Student: The target is a YCII-related domain-containing protein from an Actinomycetes bacterium: MRDAKTVALVLRGHAWRDELTMREQAEIGGHLGLMVRLSREGVIEAAGPFSLPDERLEGDALGFILFADADLETATQALEDDPARAAGTVAYKVLPWYR

The starting binder is a nanobody: QVQLVESGGGLVQAGDSLRLSCAASGRTDIIAAIAWFRQAPGKEREFVAAIRWISGTTYYADSVRGRFTISKDNAKNTVNLRMNSLKSEDTAIYYCAALTYRRLKYKFLEEGYAYWGQGTQVTVSS

This is the structural model for those sequences.
């Protein structure tokens, strides 16, 4: 068994607008930009949404992030650069995951 | 992949102010933070200040807190260090350095930084 991986659930934040699709939410472009940046640097192993961009969110969870080898603190600090988090559009729950 | 060029060093009197600049070019999309380090003669290189590239969150060593201000000019990809109330103890070569997201937990340690400028001399006489 390997040590835990770090994961993050991407959750709707306090400023999420239920009447809008995922792609229409404030700062979602900046969120995607951060995901691309972290992926290209090898910080994120995989990331993806639970819904398509033109769908409305059902429930609280937007998506999932699997980090390559960042610990919980590093992952949390990296996600602090997400403009969608700063705007309240998304929130994160950073967790250990035992494969 | 990232090039950093420092400027603004020089000789000043104690109590004076000085502004250093660090211009970043190349693959700036991989930068998580820019930091200033300094090395006085016969001493180890030490952390001075850092700024997160996207958020603008700042960090300072205790020895400079309240006297130095780090800031970023997004239009120019330039990080500035305004140094006020300079002391002879601030005499050093000042280096800017860039940290990637992969190394983010090492943001206060020179070993975490992959990209370095050539340094700029600051000399504070009494």
């Amino acid at each position: 068994m390997r040590d835990a991986k770090t994961v993050a659930l991407v959750l709707r934040g306090h400023a999420w607008r239920d009447e809008l699709t995922m792609r229409e939410q404030a700062e979602i472009g900046g969120h995607l930009g951060l995901m691309v940046r972290l992926s290209r640097e090898g910080v994120i192993e995989a990331a993806g949404p639970f819904s398509l961009p033109d769908e409305r969110l059902e429930g609280d969870a937007l998506g999932f992030i699997l980090f390559a080898d960042a610990d919980l603190e590093t992952a949390t600090q990296a996600l602090e650069d997400d403009p969608a988090r700063a705007a309240g559009t998304v929130a994160y729950k950073v967790l250990p995951w035992y494969r | 992949q990232v090039q950093l060029v420092e400027s603004g060093g020089g000789l000043v009197q104690a109590g004076d102010s000085l502004r250093l600049s660090c211009a970043a070019s190349g693959r700036t999309d991989i930068i998580a933070a820019i930091a200033w380090f300094r090395q006085a003669p016969g001493k180890e290189r030490e952390f001075v200040a850092a700024i997160r590239w996207i958020s603008g969150t700042t960090y300072y060593a205790d020895s400079v807190r309240g006297r130095f201000t780090i800031s970023k000019d997004n239009a120019k990809n330039t990080v500035n260090l305004r140094m006020n109330s300079l002391k002879s103890e601030d005499t050093a070569i000042y280096y800017c350095a860039a940290l990637t997201y992969r190394r983010l937990k090492y943001k206060f340690l020179e070993e975490g930084y992959a990209y370095w400028g050539q340094g700029t001399q600051v000399t504070v006489s009494s």

Tutor: All structures and binding outcomes here are computational estimates, and none has been measured.

Student: Numbering sequentially along each chain, does the binder mutation I30S push affinity up or down?

Tutor: Up, by prediction, making this the best design so far. In CDR1, Ile30 only grazes the target's Arg37 and Glu41, whereas Ser30 settles against Glu41. Binder Arg27 gains a salt bridge to that glutamate, and binder Lys105 meets target Glu73. A small polar residue may suit this charged patch better.

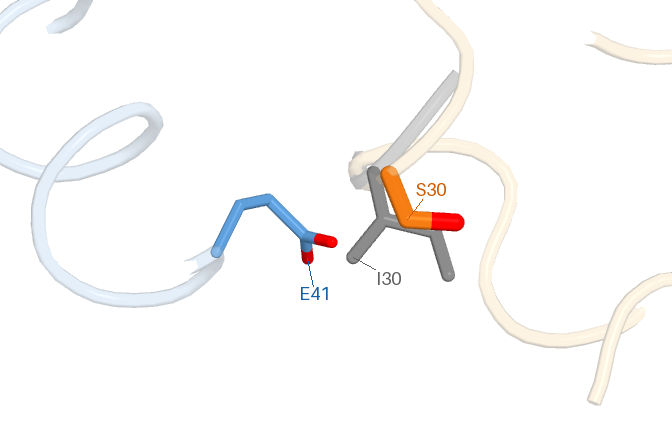
I30S beside target Glu41, with the old side chain gray, the new one orange and target residues blue. Throughout, dashed lines are the polar contacts of just the one model drawn; the text follows the consensus of the predictions, so the two can differ.

Student: Building on that design, S30D would impair recognition of the target. True?

Tutor: True, predicted recognition falls sharply. Asp30 forms a salt bridge with target Arg40 but puts negative charge beside target Glu41, which loses its bridge to binder Arg27. Binder Lys105 also loses packing. Repulsion probably outweighs the new attraction.

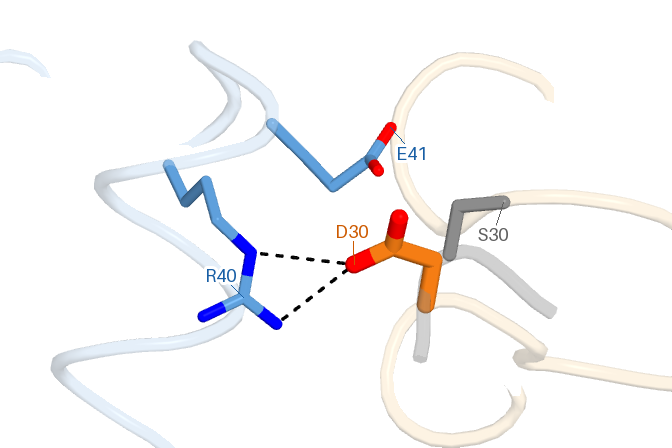
S30D with target Arg40 and Glu41.

Student: Can you tell me whether Y101M damages the interface?

Tutor: Yes, predicted binding suffers greatly. Tyr101 in CDR3 lies against target Arg37, Leu38, Ala78 and Asp81, and hydrogen bonds to Asp81. Methionine keeps the packing but has no hydroxyl for that bond, and binder Arg27 and Ser30 lose hold of target Glu41. Packing alone seems insufficient.

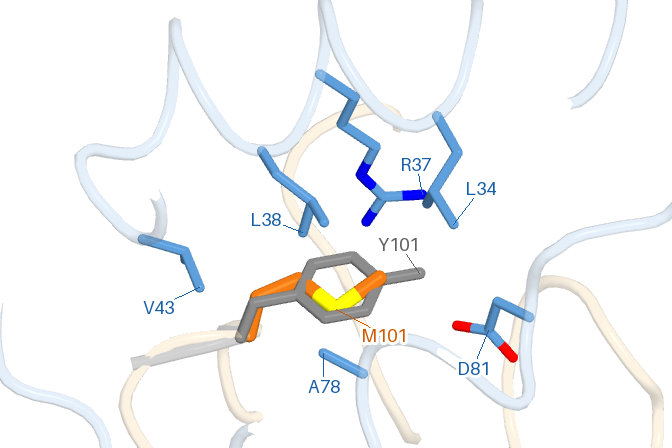
Y101M among target Arg37, Leu38, Ala78 and Asp81.

Student: With Y101E, would the binder hold the target more firmly?

Tutor: No, it is expected to hold far less firmly. No reliable bound arrangement emerges, so the new contacts are unknown. Plausibly, a carboxylate is poorly suited to replace a ring lying beside the target's nonpolar Leu38 and acidic Asp81.

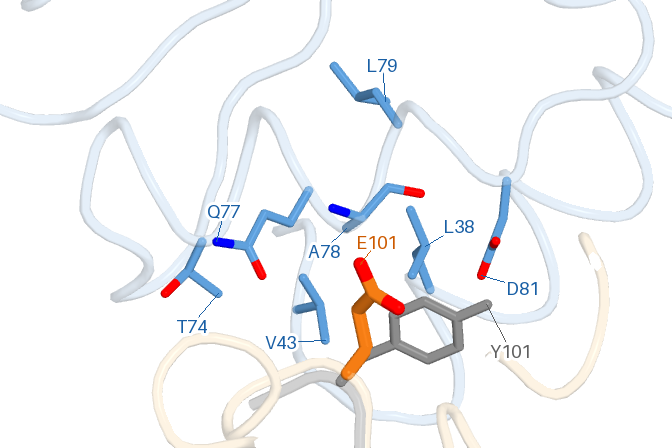
Y101E laid onto the earlier design's pose, near target Leu38, Ala78 and Asp81.

Student: Which way does K105H move affinity?

Tutor: Down, in the model. Lys105 in CDR3 rests against target Asp71 and Glu73, forming a salt bridge with Asp71. Histidine, shorter and mostly neutral, instead hydrogen bonds to target Thr74, apparently a poor trade.

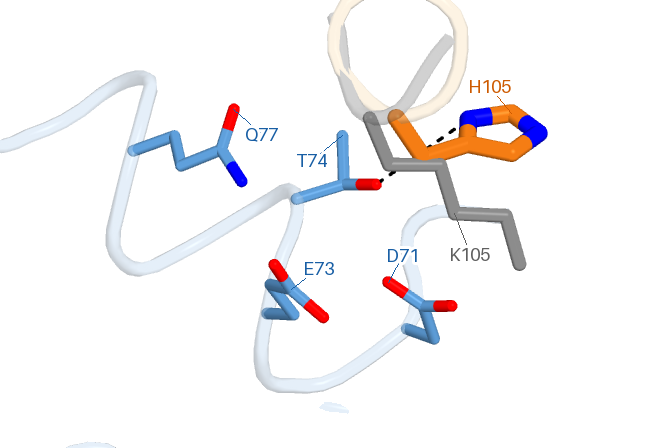
K105H with target Asp71, Glu73 and Thr74.

Student: Suppose I say R52M impairs recognition. Is that true?

Tutor: True, and the predicted loss is large. Arg52 in CDR2 forms salt bridges with target Glu80 and Asp81 and hydrogen bonds to the backbone of target Gln77. Uncharged methionine merely leans on Asp81. New backbone hydrogen bonds from binder Thr28 and Ile54 do not appear to compensate.

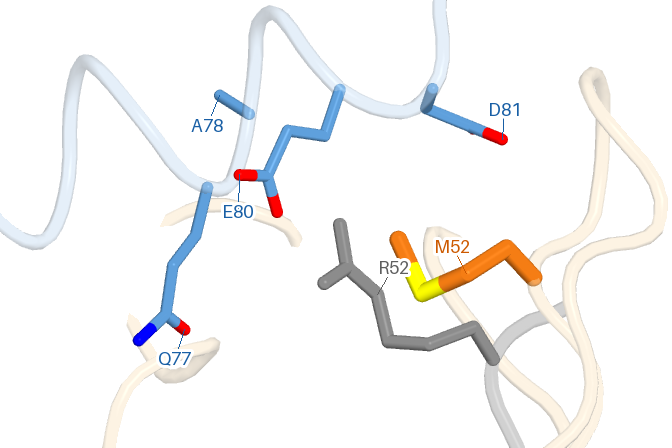
R52M with target Gln77, Glu80 and Asp81.

Student: Does R52S harm the interface?

Tutor: Yes, computed binding suffers badly. Serine scarcely reaches target Asp81, and the bonds of binder Arg52 vanish, as do salt bridges from binder Arg27 and Arg102. CDR3 gains some packing, seemingly too little to replace them.

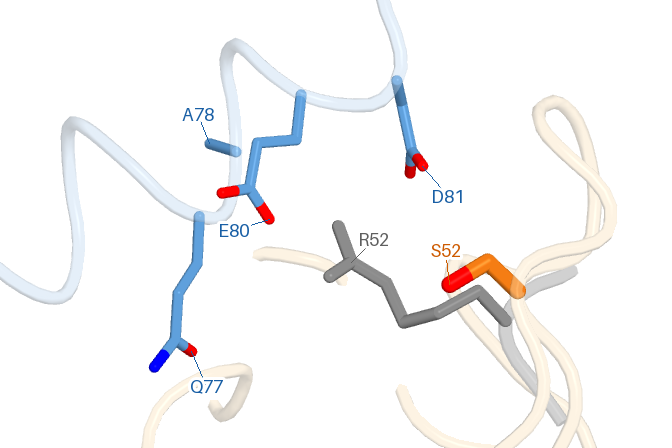
R52S near target Gln77, Glu80 and Asp81.

Student: Would Y101N give a firmer hold?

Tutor: No, the predicted hold is much weaker. The binder cannot be placed with confidence, so any explanation is tentative. Asparagine can hydrogen bond, but is probably too short to cover target Leu38 and Ala78 while reaching Asp81 as tyrosine does.

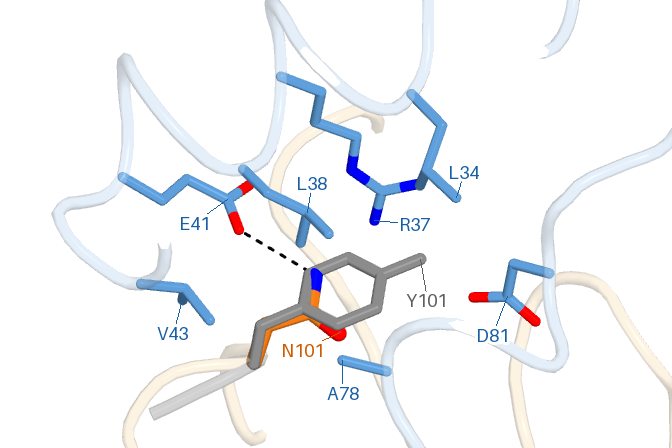
Y101N with target Arg37, Leu38, Ala78 and Asp81.

Student: What is your view of S30F: affinity up or down?

Tutor: Down, by prediction. Phenylalanine touches target Glu41 as serine does, while binder Lys105 loses its packing against target Asp71 and Glu73. The bulky ring may shift the binder, though the local contact doesn't explain the decline.

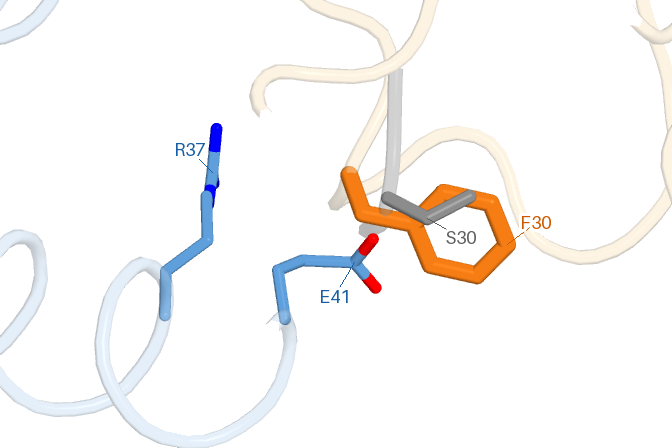
S30F beside target Arg37 and Glu41.

Student: True or false: K107I would impair recognition.

Tutor: True, modelled recognition weakens. Lys107 in CDR3 hydrogen bonds to target Gln77, whereas isoleucine has no side-chain donor and finds no lasting contact. Among other shifts, binder Arg52 loses its bridge to target Glu80, so the cost may extend beyond the mutated site.

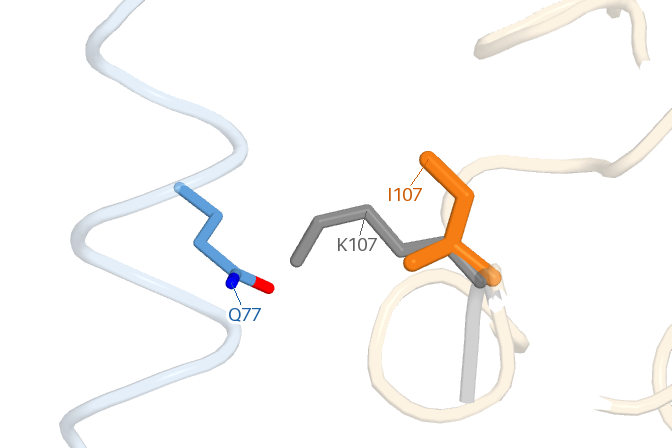
K107I with target Gln77.

Student: Is the interface damaged by R102Y?

Tutor: Yes, binding is expected to suffer. Arg102 in CDR3 hydrogen bonds to the backbone of target Gly42 and pairs with target Asp69. Tyrosine only brushes target Val43, Asp69 and Thr74, presumably because it lacks arginine's charge and flexible reach.

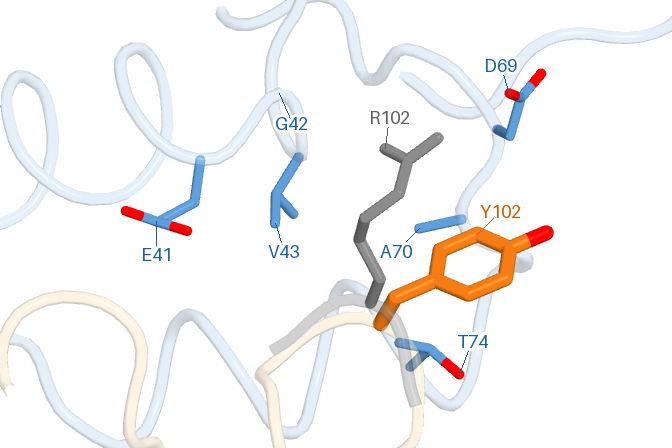
R102Y among target Gly42, Val43, Asp69 and Thr74.

Student: Would a design with R52H grip more firmly?

Tutor: No, far less firmly in the prediction. Histidine sits against target Gln77 without arginine's hydrogen bond or its bridges to target Glu80 and Asp81. Binder Lys107 also loses its bond to Gln77. Histidine is probably too short and too weakly charged.

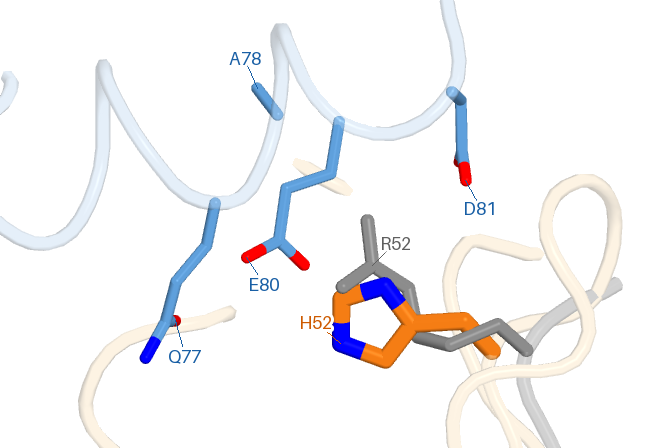
R52H beside target Gln77, Glu80 and Asp81.

Student: Does K105G raise or lower affinity?

Tutor: It lowers predicted affinity. With no side chain, glycine hardly contacts target Thr74 and gives up lysine's packing and its salt bridge with target Asp71. It may also make the loop floppier.

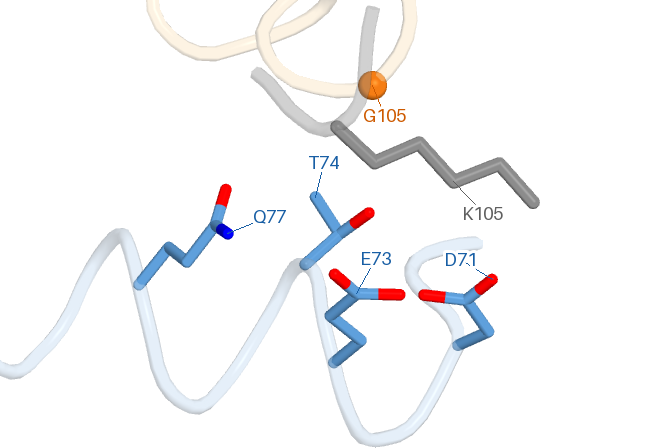
K105G near target Asp71, Glu73 and Thr74.

Student: Here is a statement: I54F impairs recognition. True?

Tutor: Not true; predicted recognition improves, and I30S/I54F becomes the best design so far. In CDR2, Phe54 lies against target Arg37 and Asp81 just as isoleucine does, while binder Asp29 loses a backbone hydrogen bond to Arg37. The contacts alone don't explain the gain, but a broad aromatic face may fit better against arginine's flat, charged end.

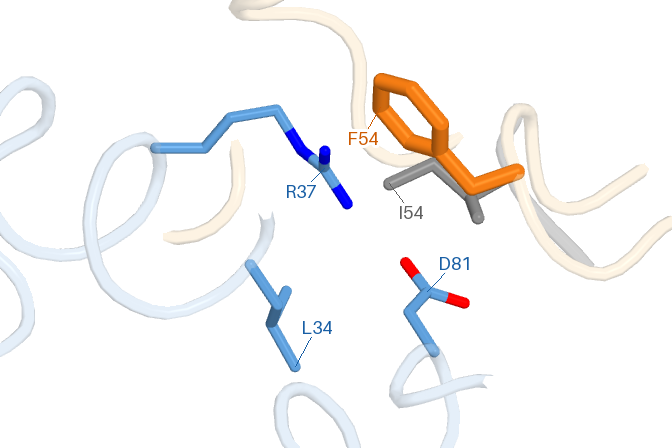
I54F with target Leu34, Arg37 and Asp81.

Student: Added to that design, does Y59L hurt the interface?

Tutor: Yes, computed binding suffers. Neither residue at this CDR2 position touches the target consistently, yet binder Lys105 loses its contacts with target Asp71 and Glu73, salt bridge included. The effect looks indirect; perhaps tyrosine helps support the binding loops.

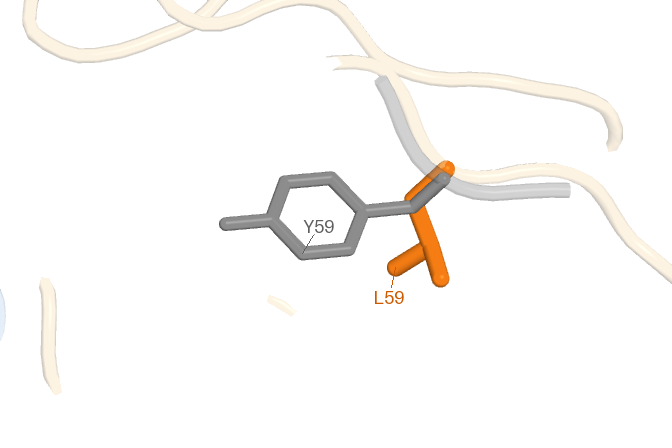
Y59L on the binder, with no target residue near enough to draw.

Student: With Y101R, would the binder hold on more tightly?

Tutor: No, much less tightly, the model suggests. Arginine bridges to target Glu41 and Asp81 but approaches the target's positive Arg37 and gives up tyrosine's packing on Leu38 and Ala78. Binder Arg27, Ser30 and Ser55 lose their contacts with those same acids, so it may be displacing useful partners.

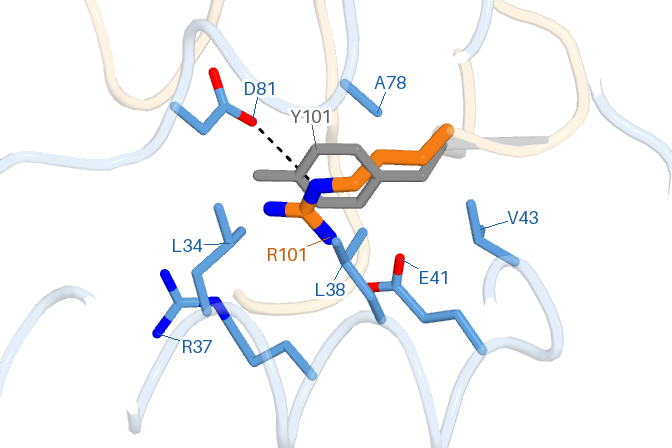
Y101R among target Arg37, Leu38, Glu41 and Asp81.

Student: Where does R52K send affinity, up or down?

Tutor: Far down, by prediction. Lysine keeps the bridges to target Glu80 and Asp81 and the bond to the target's Gln77 backbone, so the contacts leave this unexplained. Arginine's broad guanidinium group may engage those partners with better geometry than a single amine can.

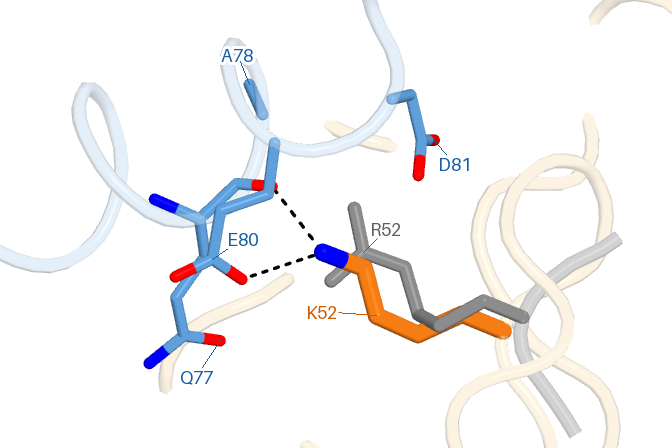
R52K with target Gln77, Glu80 and Asp81.

Student: Is it true that Y101S impairs recognition?

Tutor: True, modelled recognition drops steeply. Serine hydrogen bonds to target Glu41, but tyrosine's contacts with target Leu38, Ala78 and Asp81 disappear, along with contacts from binder Arg27, Ser30 and Ser55. The hydroxyl seems to need the ring to position it and fill the space.

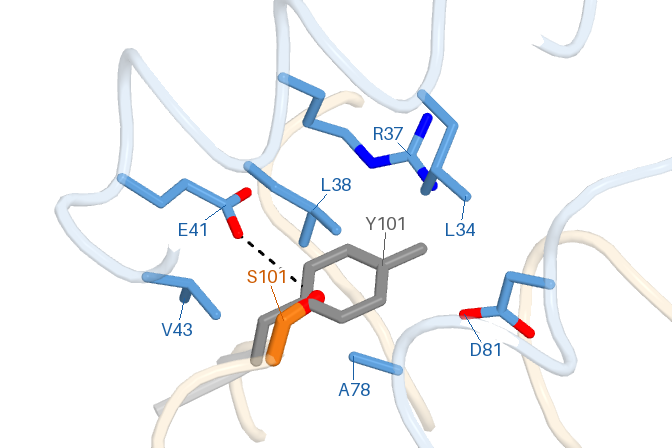
Y101S near target Leu38, Glu41, Ala78 and Asp81.

Student: Can you say whether K105L damages the interface?

Tutor: Yes, binding is predicted to suffer. Leucine nestles against target Glu73 and Thr74 but cannot form lysine's salt bridge with target Asp71. As with histidine and glycine, the missing charge is the likely cause.

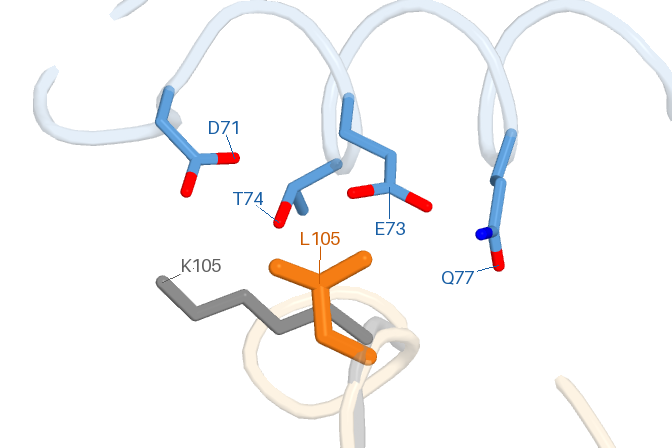
K105L beside target Asp71, Glu73 and Thr74.

Student: Which design comes out best overall?

Tutor: I30S/I54F, which is predicted to bind far better than the starting nanobody, with moderate confidence in its modelled interface. Its sequence is: QVQLVESGGGLVQAGDSLRLSCAASGRTDSIAAIAWFRQAPGKEREFVAAIRWFSGTTYYADSVRGRFTISKDNAKNTVNLRMNSLKSEDTAIYYCAALTYRRLKYKFLEEGYAYWGQGTQVTVSS

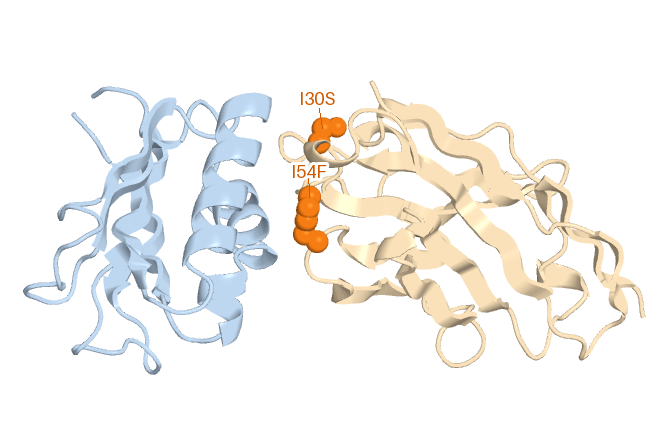
The whole final complex, with the target pale blue, the binder pale orange and the I30S/I54F side chains as orange spheres.

Student: So what does this target want from a binder?

Tutor: The predictions favor positive charges and aromatic rings placed precisely on a largely helical, acid-rich surface. Binder Arg52 and Tyr101 appear to carry the interface: arginine pairs with target Glu80 and Asp81, while tyrosine covers target Leu38 and Ala78 and bonds to Asp81. Every replacement tried at either position is very costly, even lysine for arginine.

Around them, the models favor a small, neutral polar side chain at binder position 30, an aromatic ring at 54, and lysines at 105 and 107 for target Asp71 and Gln77. They also favor keeping binder Tyr59 and Arg102, although neither shows a steady contact in the final model. They disfavor negative charge beside target Glu41, bulk at binder position 30, positive charge crowding target Arg37, and trading salt bridges or hydrogen bonds for packing alone.